# Comparing minibinder variants against an ArsR family regulator

The target is an ArsR family transcriptional regulator from Pseudomonadota.

Target sequence: MKNMPPEALEEVAGYFQVLAEPTRLRILNILREGERNVGELAQMCGYTAANVSRHLSLMTKHGLVAREGRGTSVYYRFADESVFALCDLVCDNIARQLQRSAASRALFSVAPVAH

Starting minibinder sequence: SSKKEKEMVKLLEKIVEIVAKEAEKSPEFKKLFKLAKKVIKAYGDEKKFKKLFDKAAEYYYEMLEEVIKESGISKSDLKELKKLFDKAVDILDS

Predicted structure:
Amino acid sequence: MKNMPPEALEEVAGYFQVLAEPTRLRILNILREGERNVGELAQMCGYTAANVSRHLSLMTKHGLVAREGRGTSVYYRFADESVFALCDLVCDNIARQLQRSAASRALFSVAPVAH
Amino acid sequence: SSKKEKEMVKLLEKIVEIVAKEAEKSPEFKKLFKLAKKVIKAYGDEKKFKKLFDKAAEYYYEMLEEVIKESGISKSDLKELKKLFDKAVDILDS
């Protein structure tokens, strides 16, 4: 992100703000497996259709998902595979951090000699 | 609860006022107007109110991309409408 003007930084921050919500990450994870309408997403996520629709609107605005009409239903799909490459990278890093923390906690659980 | 529904009805009445201005010019706003009025009419029946609000909100958020592209729709009305719907959804989820 070298030499980015403030306007570009705001756009990047907005993109990450859309990703920084567990429900929206869950929606992306579902859409990775296939496109869905709002009713299916609401049922799978355990949220209201109104709430899911608001999330999808934000995700569409920032180019994370796309919609397509099919008869009387609207279906959503992820817009670009780059979001999954980003998420996979972050998930791999978090998994390594959790493994290091688990190893540290295990050491502390075994290590207290004062017992 | 009827307190949440009372607050949402106040927001929906403001939504109807805004949407009515655009309903003659836009089939999307005409449909939203009808949906919003149905929600208000369902006040007192908690299950029906919530179900109809879900339908109205779902339609609103889905129509946004289409209406943003339409010429002649007031940008200030769109901004206020989004504010009102977002607030109503927050109340439903609380």

Every structure and binding outcome described here comes from computational prediction, not from measurement.

## Round 1

What does Glu62→Asp, in the binder's third helix, do to the starting design?

Result: The substitution is predicted to be neutral, so the starting design remains the incumbent. Glu62 makes a backbone hydrogen bond to target Arg67 and rests against target Val74. The shorter aspartate instead forms a salt bridge with Arg67 and a hydrogen bond to target Tyr76, apparently an even trade.

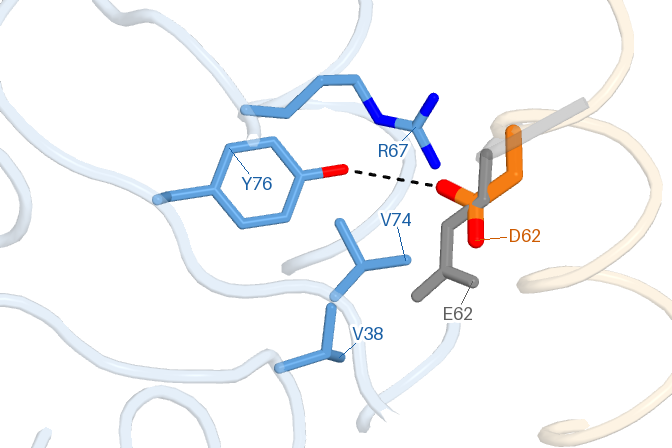
Glu62→Asp, with the old side chain in gray, the new one in orange, and target Val38, Arg67, Val74 and Tyr76 in blue. The close-ups each come from a single predicted structure, whose polar contacts are dashed; the text goes by what most predictions agree on, which may be fewer bonds.

## Round 2

How does Asp86→Leu, in the binder's fifth helix, compare with the incumbent?

Result: It ranks far lower. Asp86 has a backbone hydrogen bond to target Arg54, whereas the leucine variant cannot be placed reliably on the target. Removing a negative charge near that arginine may be the cost.

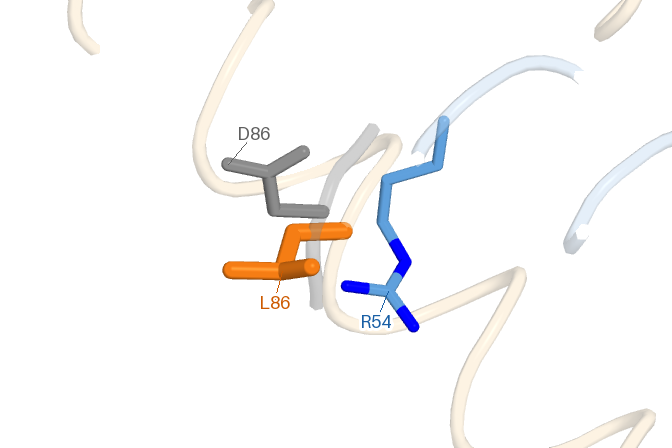
Asp86→Leu beside target Arg54.

## Round 3

What follows from Glu65→Asp in the binder's fourth helix?

Result: The ranking hardly moves, and the incumbent stays. Packing against target Thr60 gives way to a salt bridge with target Arg67, and the two interactions seem to be of similar value.

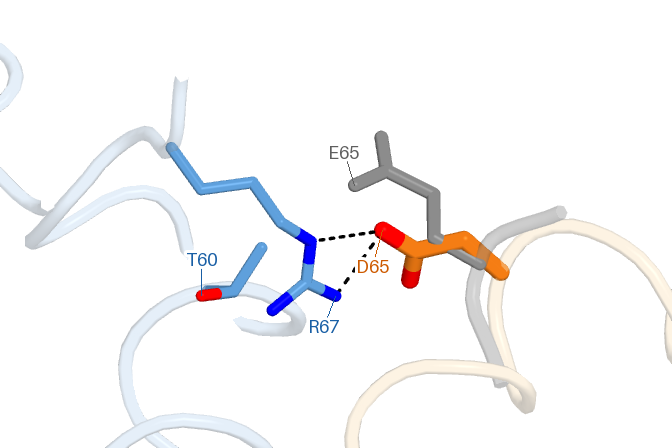
Glu65→Asp with target Thr60 and Arg67.

## Round 4

What is the effect of Tyr61→Glu in the binder's third helix?

Result: The predicted effect is strongly negative. Tyr61 lies across Ser53, Arg54 and Ser57 of a target helix, and with glutamate no convincing binding arrangement emerges. A flexible, charged side chain is probably a poor replacement for the broad ring.

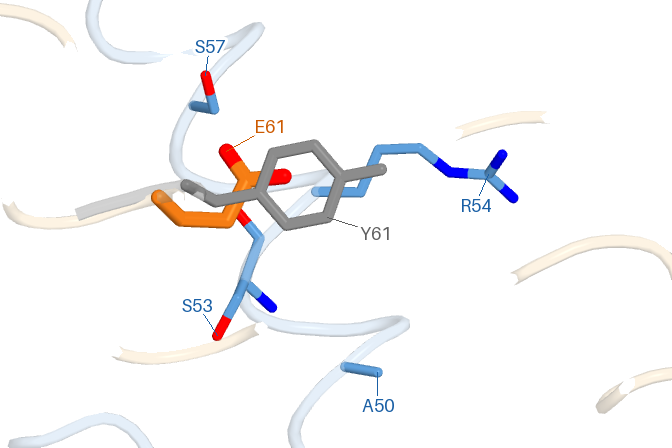
Tyr61→Glu, with the variant laid onto the earlier design's pose, near target Ala50, Ser53, Arg54 and Ser57.

## Round 5

How does a hydrophobic substitution at the same site, Tyr61→Val, fare?

Result: It is predicted to weaken binding greatly. The modelled complex becomes too uncertain to assign contacts. Valine may be too short to cover the target surface from Ser53 to Ser57 as tyrosine does.

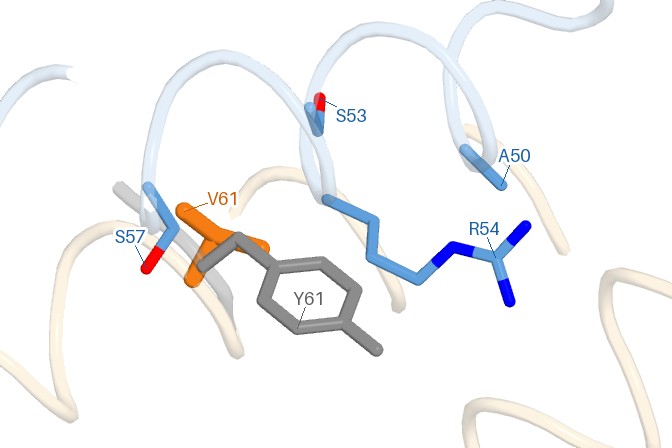
Tyr61→Val facing target Ala50, Ser53, Arg54 and Ser57.

## Round 6

What about Tyr61→Ile?

Result: This is computed to be unfavorable, though less severely than valine, and the incumbent keeps Tyr61. Again, no dependable placement replaces the ring's packing on the target helix. Hydrophobic character alone appears insufficient here, which points to a role for shape.

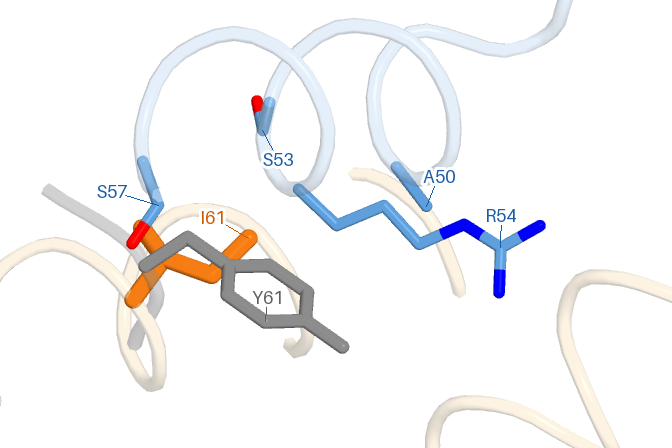
Tyr61→Ile facing target Ala50, Ser53, Arg54 and Ser57.

## Round 7

What happens with Leu64→Asp, in a binder loop?

Result: The predicted effect is positive, and this variant becomes the incumbent. Leu64 only grazes target Ser57, while Asp64 only grazes target Arg67. Such faint contacts do not settle the cause, but an acid near the arginine may suit this spot better than a leucine with little target surface to cover.

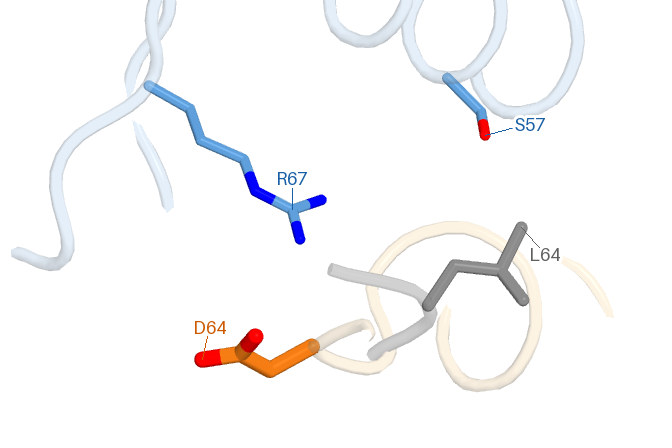
Leu64→Asp with target Ser57 and Arg67.

## Round 8

With Asp64 in place, how does Glu58→Asp in the binder's third helix rank?

Result: It ranks far below the incumbent. Glu58 leans on target Val38, but the aspartate variant has no well-defined position on the target. Since the charge is unchanged, the likely problem is the lost methylene group, which leaves less nonpolar surface for Val38.

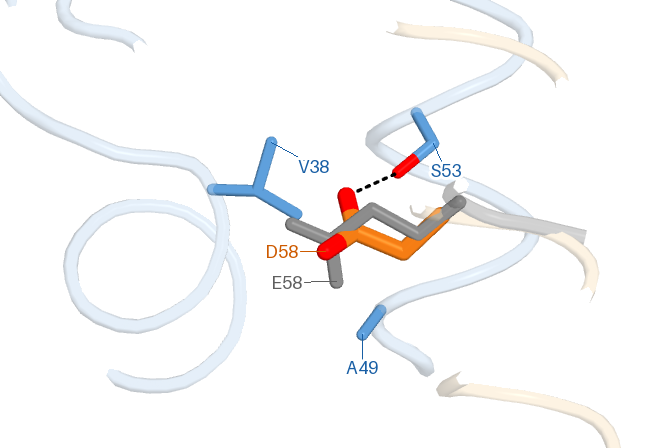
Glu58→Asp near target Val38, Ala49 and Ser53.

## Round 9

What does Asp54→Glu, also in the binder's third helix, do?

Result: It is predicted to be deleterious. Asp54 sits against target Ala49 and hydrogen bonds to the backbone of target Ala50. Glutamate bonds to both backbones but gives up the packing. Binder Phe53 also loses contact with Ala50, and binder Leu92 with target Thr48, suggesting that the longer side chain disturbs the surrounding fit.

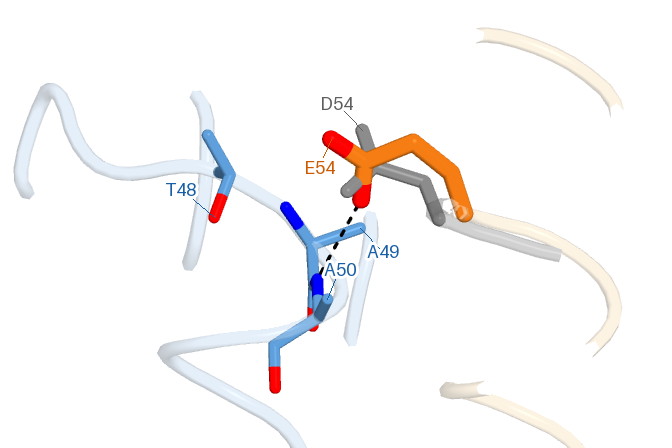
Asp54→Glu with target Thr48, Ala49 and Ala50.

## Round 10

How does the design respond to Asp90→Tyr in its fifth helix?

Result: The computed effect is neutral, and the incumbent is retained. Asp90 forms a salt bridge with target Arg54, while tyrosine finds no lasting partner. Binder Asp86 also loses its hydrogen bond to Arg54, and binder Leu92 its contact with target Thr48. The contacts do not explain why these losses are tolerated.

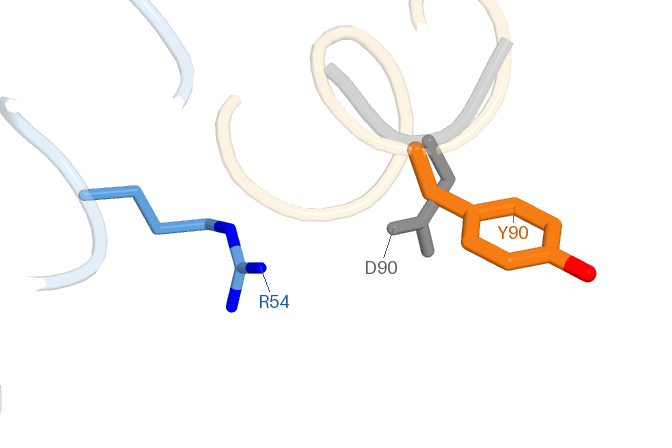
Asp90→Tyr beside target Arg54.

## Round 11

Where does Leu92→His, in the same binder helix, rank?

Result: It ranks higher, and His92 joins Asp64 in the incumbent. Both leucine and histidine rest against target Thr48, so no new partner accounts for the gain. A polar ring may be a better neighbor for threonine, which carries a hydroxyl as well as a methyl group.

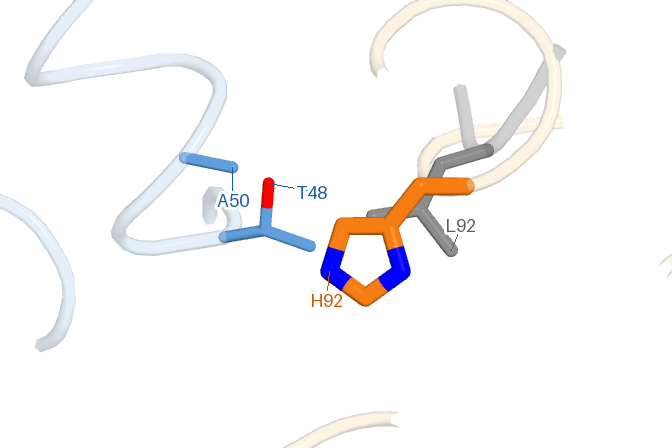
Leu92→His near target Thr48 and Ala50.

## Round 12

What does Asp54→Glu do now that the binder carries His92?

Result: It is computed to be strongly unfavorable. As in round 9, glutamate hydrogen bonds to the backbones of target Ala49 and Ala50 but no longer packs against Ala49, and binder Phe53 parts from Ala50. In both backgrounds, the extra hydrogen bond seems not to repay the lost packing.

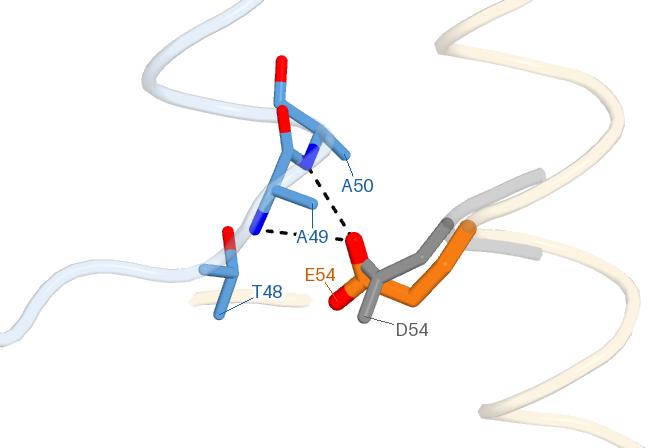
Asp54→Glu alongside target Thr48, Ala49 and Ala50.

## Round 13

What is the effect of Val39→Thr in the binder's second helix?

Result: The variant ranks about level with the incumbent and is not kept. Neither side chain touches the target consistently, which fits a neutral exchange between residues of similar shape.

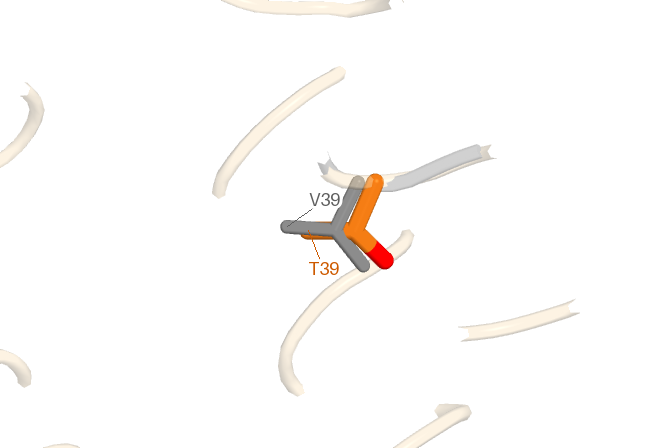
Val39→Thr, with no target residue close enough to be drawn.

## Round 14

How does Glu58→Val, in the binder's third helix, fare?

Result: It is predicted to strengthen binding greatly, and Val58 is carried forward with Asp64 and His92. Glutamate packs only against target Val38, while valine also meets target Ala49 and Ser53. A compact hydrophobic side chain plausibly suits this largely nonpolar patch. Aspartate is also short yet ranks far lower in round 8, so shortening alone is an unlikely explanation.

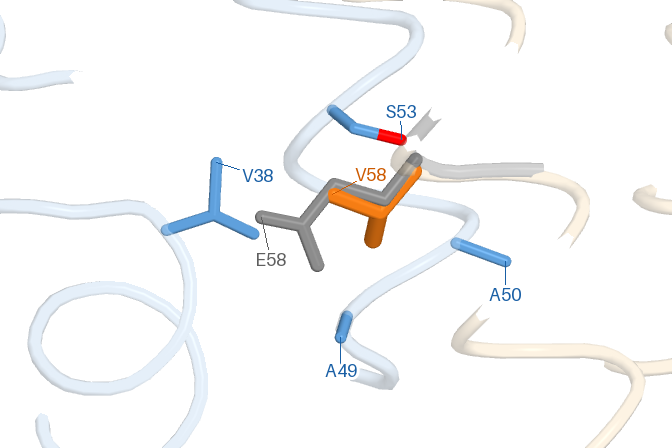
Glu58→Val among target Val38, Ala49, Ala50 and Ser53.

## Round 15

What follows from Asp93→Ser, near the end of the binder's fifth helix?

Result: It is predicted to be neutral, so Asp93 stays. Serine preserves the hydrogen bond to target Thr48 but drops the contact with target Asn51, and binder Tyr61 loses a backbone hydrogen bond to target Arg67. The negative charge at position 93 appears dispensable.

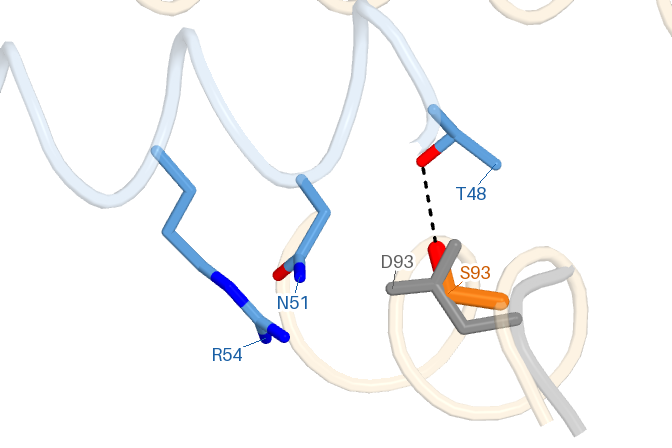
Asp93→Ser with target Thr48, Asn51 and Arg54.

## Round 16

How does Asp54→Leu in the binder compare with the incumbent?

Result: The predicted effect is negative. Leucine touches target Ala50, but its side chain cannot hydrogen bond to that backbone, and the packing on target Ala49 is gone. Binder Phe53, Val58 and His92 lose their respective contacts with target Ala50, Val38 and Thr48. New packing by binder Asp86 on target Arg54, and by binder Asp93 on Thr48, apparently fails to compensate.

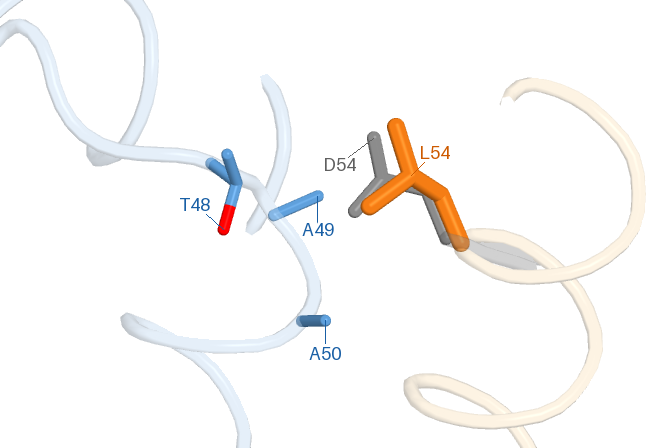
Asp54→Leu near target Thr48, Ala49 and Ala50.

## Round 17

What does Tyr61→Ala do to the incumbent?

Result: It is predicted to weaken binding. Alanine still touches target Ser53 and makes a backbone hydrogen bond to target Ser57. However, tyrosine's packing on target Arg54 and Ser57 disappears, as does its backbone hydrogen bond to target Arg67. Binder Asp86 gains a salt bridge with Arg54, seemingly too little to offset the missing ring.

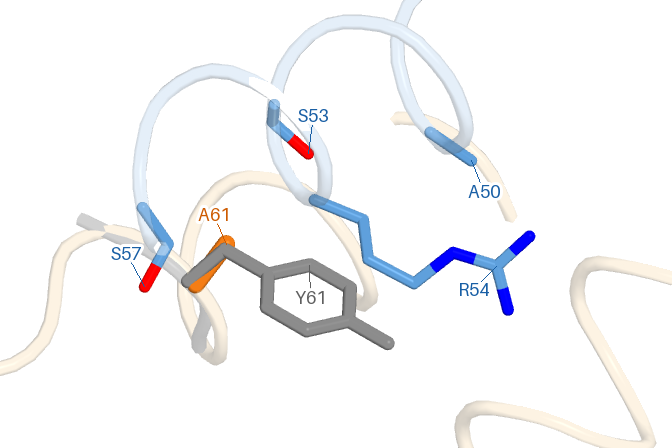
Tyr61→Ala opposite target Ala50, Ser53, Arg54 and Ser57.

## Round 18

How does Tyr61→Phe rank?

Result: It ranks about the same, leaving the incumbent unchanged. Phenylalanine keeps the packing on target Ser53, Arg54 and Ser57 and the backbone hydrogen bond to target Arg67, while binder Asp86 gains a salt bridge with Arg54. This suggests that the aromatic ring matters and the hydroxyl adds little.

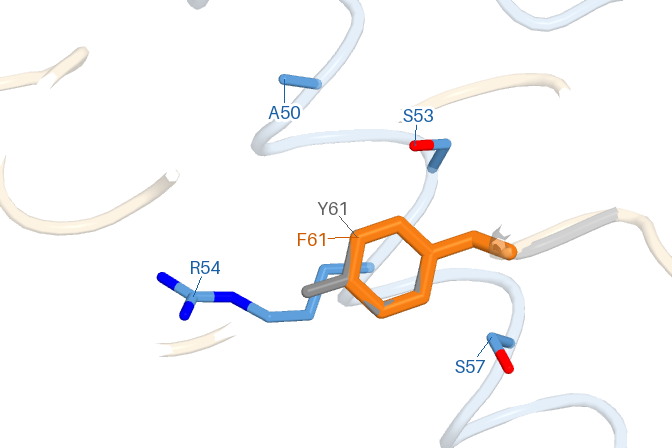
Tyr61→Phe opposite target Ala50, Ser53, Arg54 and Ser57.

## What the target wants from a binder

The best design carries Glu58→Val/Leu64→Asp/Leu92→His. It ranks far higher than the start, and its interface is predicted with confidence.

Final sequence: SSKKEKEMVKLLEKIVEIVAKEAEKSPEFKKLFKLAKKVIKAYGDEKKFKKLFDKAAVYYYEMDEEVIKESGISKSDLKELKKLFDKAVDIHDS

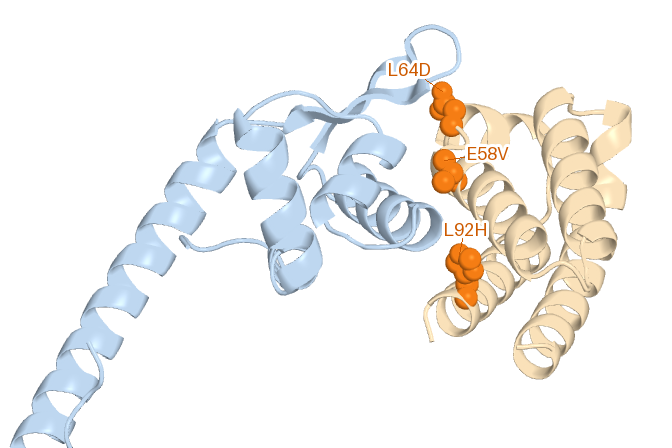
The whole final complex, with the target in pale blue, the binder in pale orange and the side chains that differ from the start as orange spheres.

The predictions favor a binder whose third helix fits closely against the target helix spanning Ala49 to Ser57. Binder position 58 does best with a compact hydrophobic residue, valine, against target Val38, Ala49 and Ser53. Position 61 calls for an aromatic ring, tyrosine or phenylalanine, over target Ser53, Arg54 and Ser57. Position 54 prefers aspartate, which hydrogen bonds to the backbone of target Ala50 while leaving the neighboring packing intact.

Around this core, the predictions favor polar binder residues over leucine: Asp86 near target Arg54, Asp64 near target Arg67 and His92 against target Thr48. Binder positions 62, 65, 90 and 93 each tolerate the one alternative tried, as does position 39 away from the interface.

The choices computed to be worth avoiding are an acid at position 58, a small, branched or acidic residue at 61, glutamate or leucine at 54, and leucine at 86. In these models, an added hydrogen bond or salt bridge brings no gain when it comes at the expense of close packing.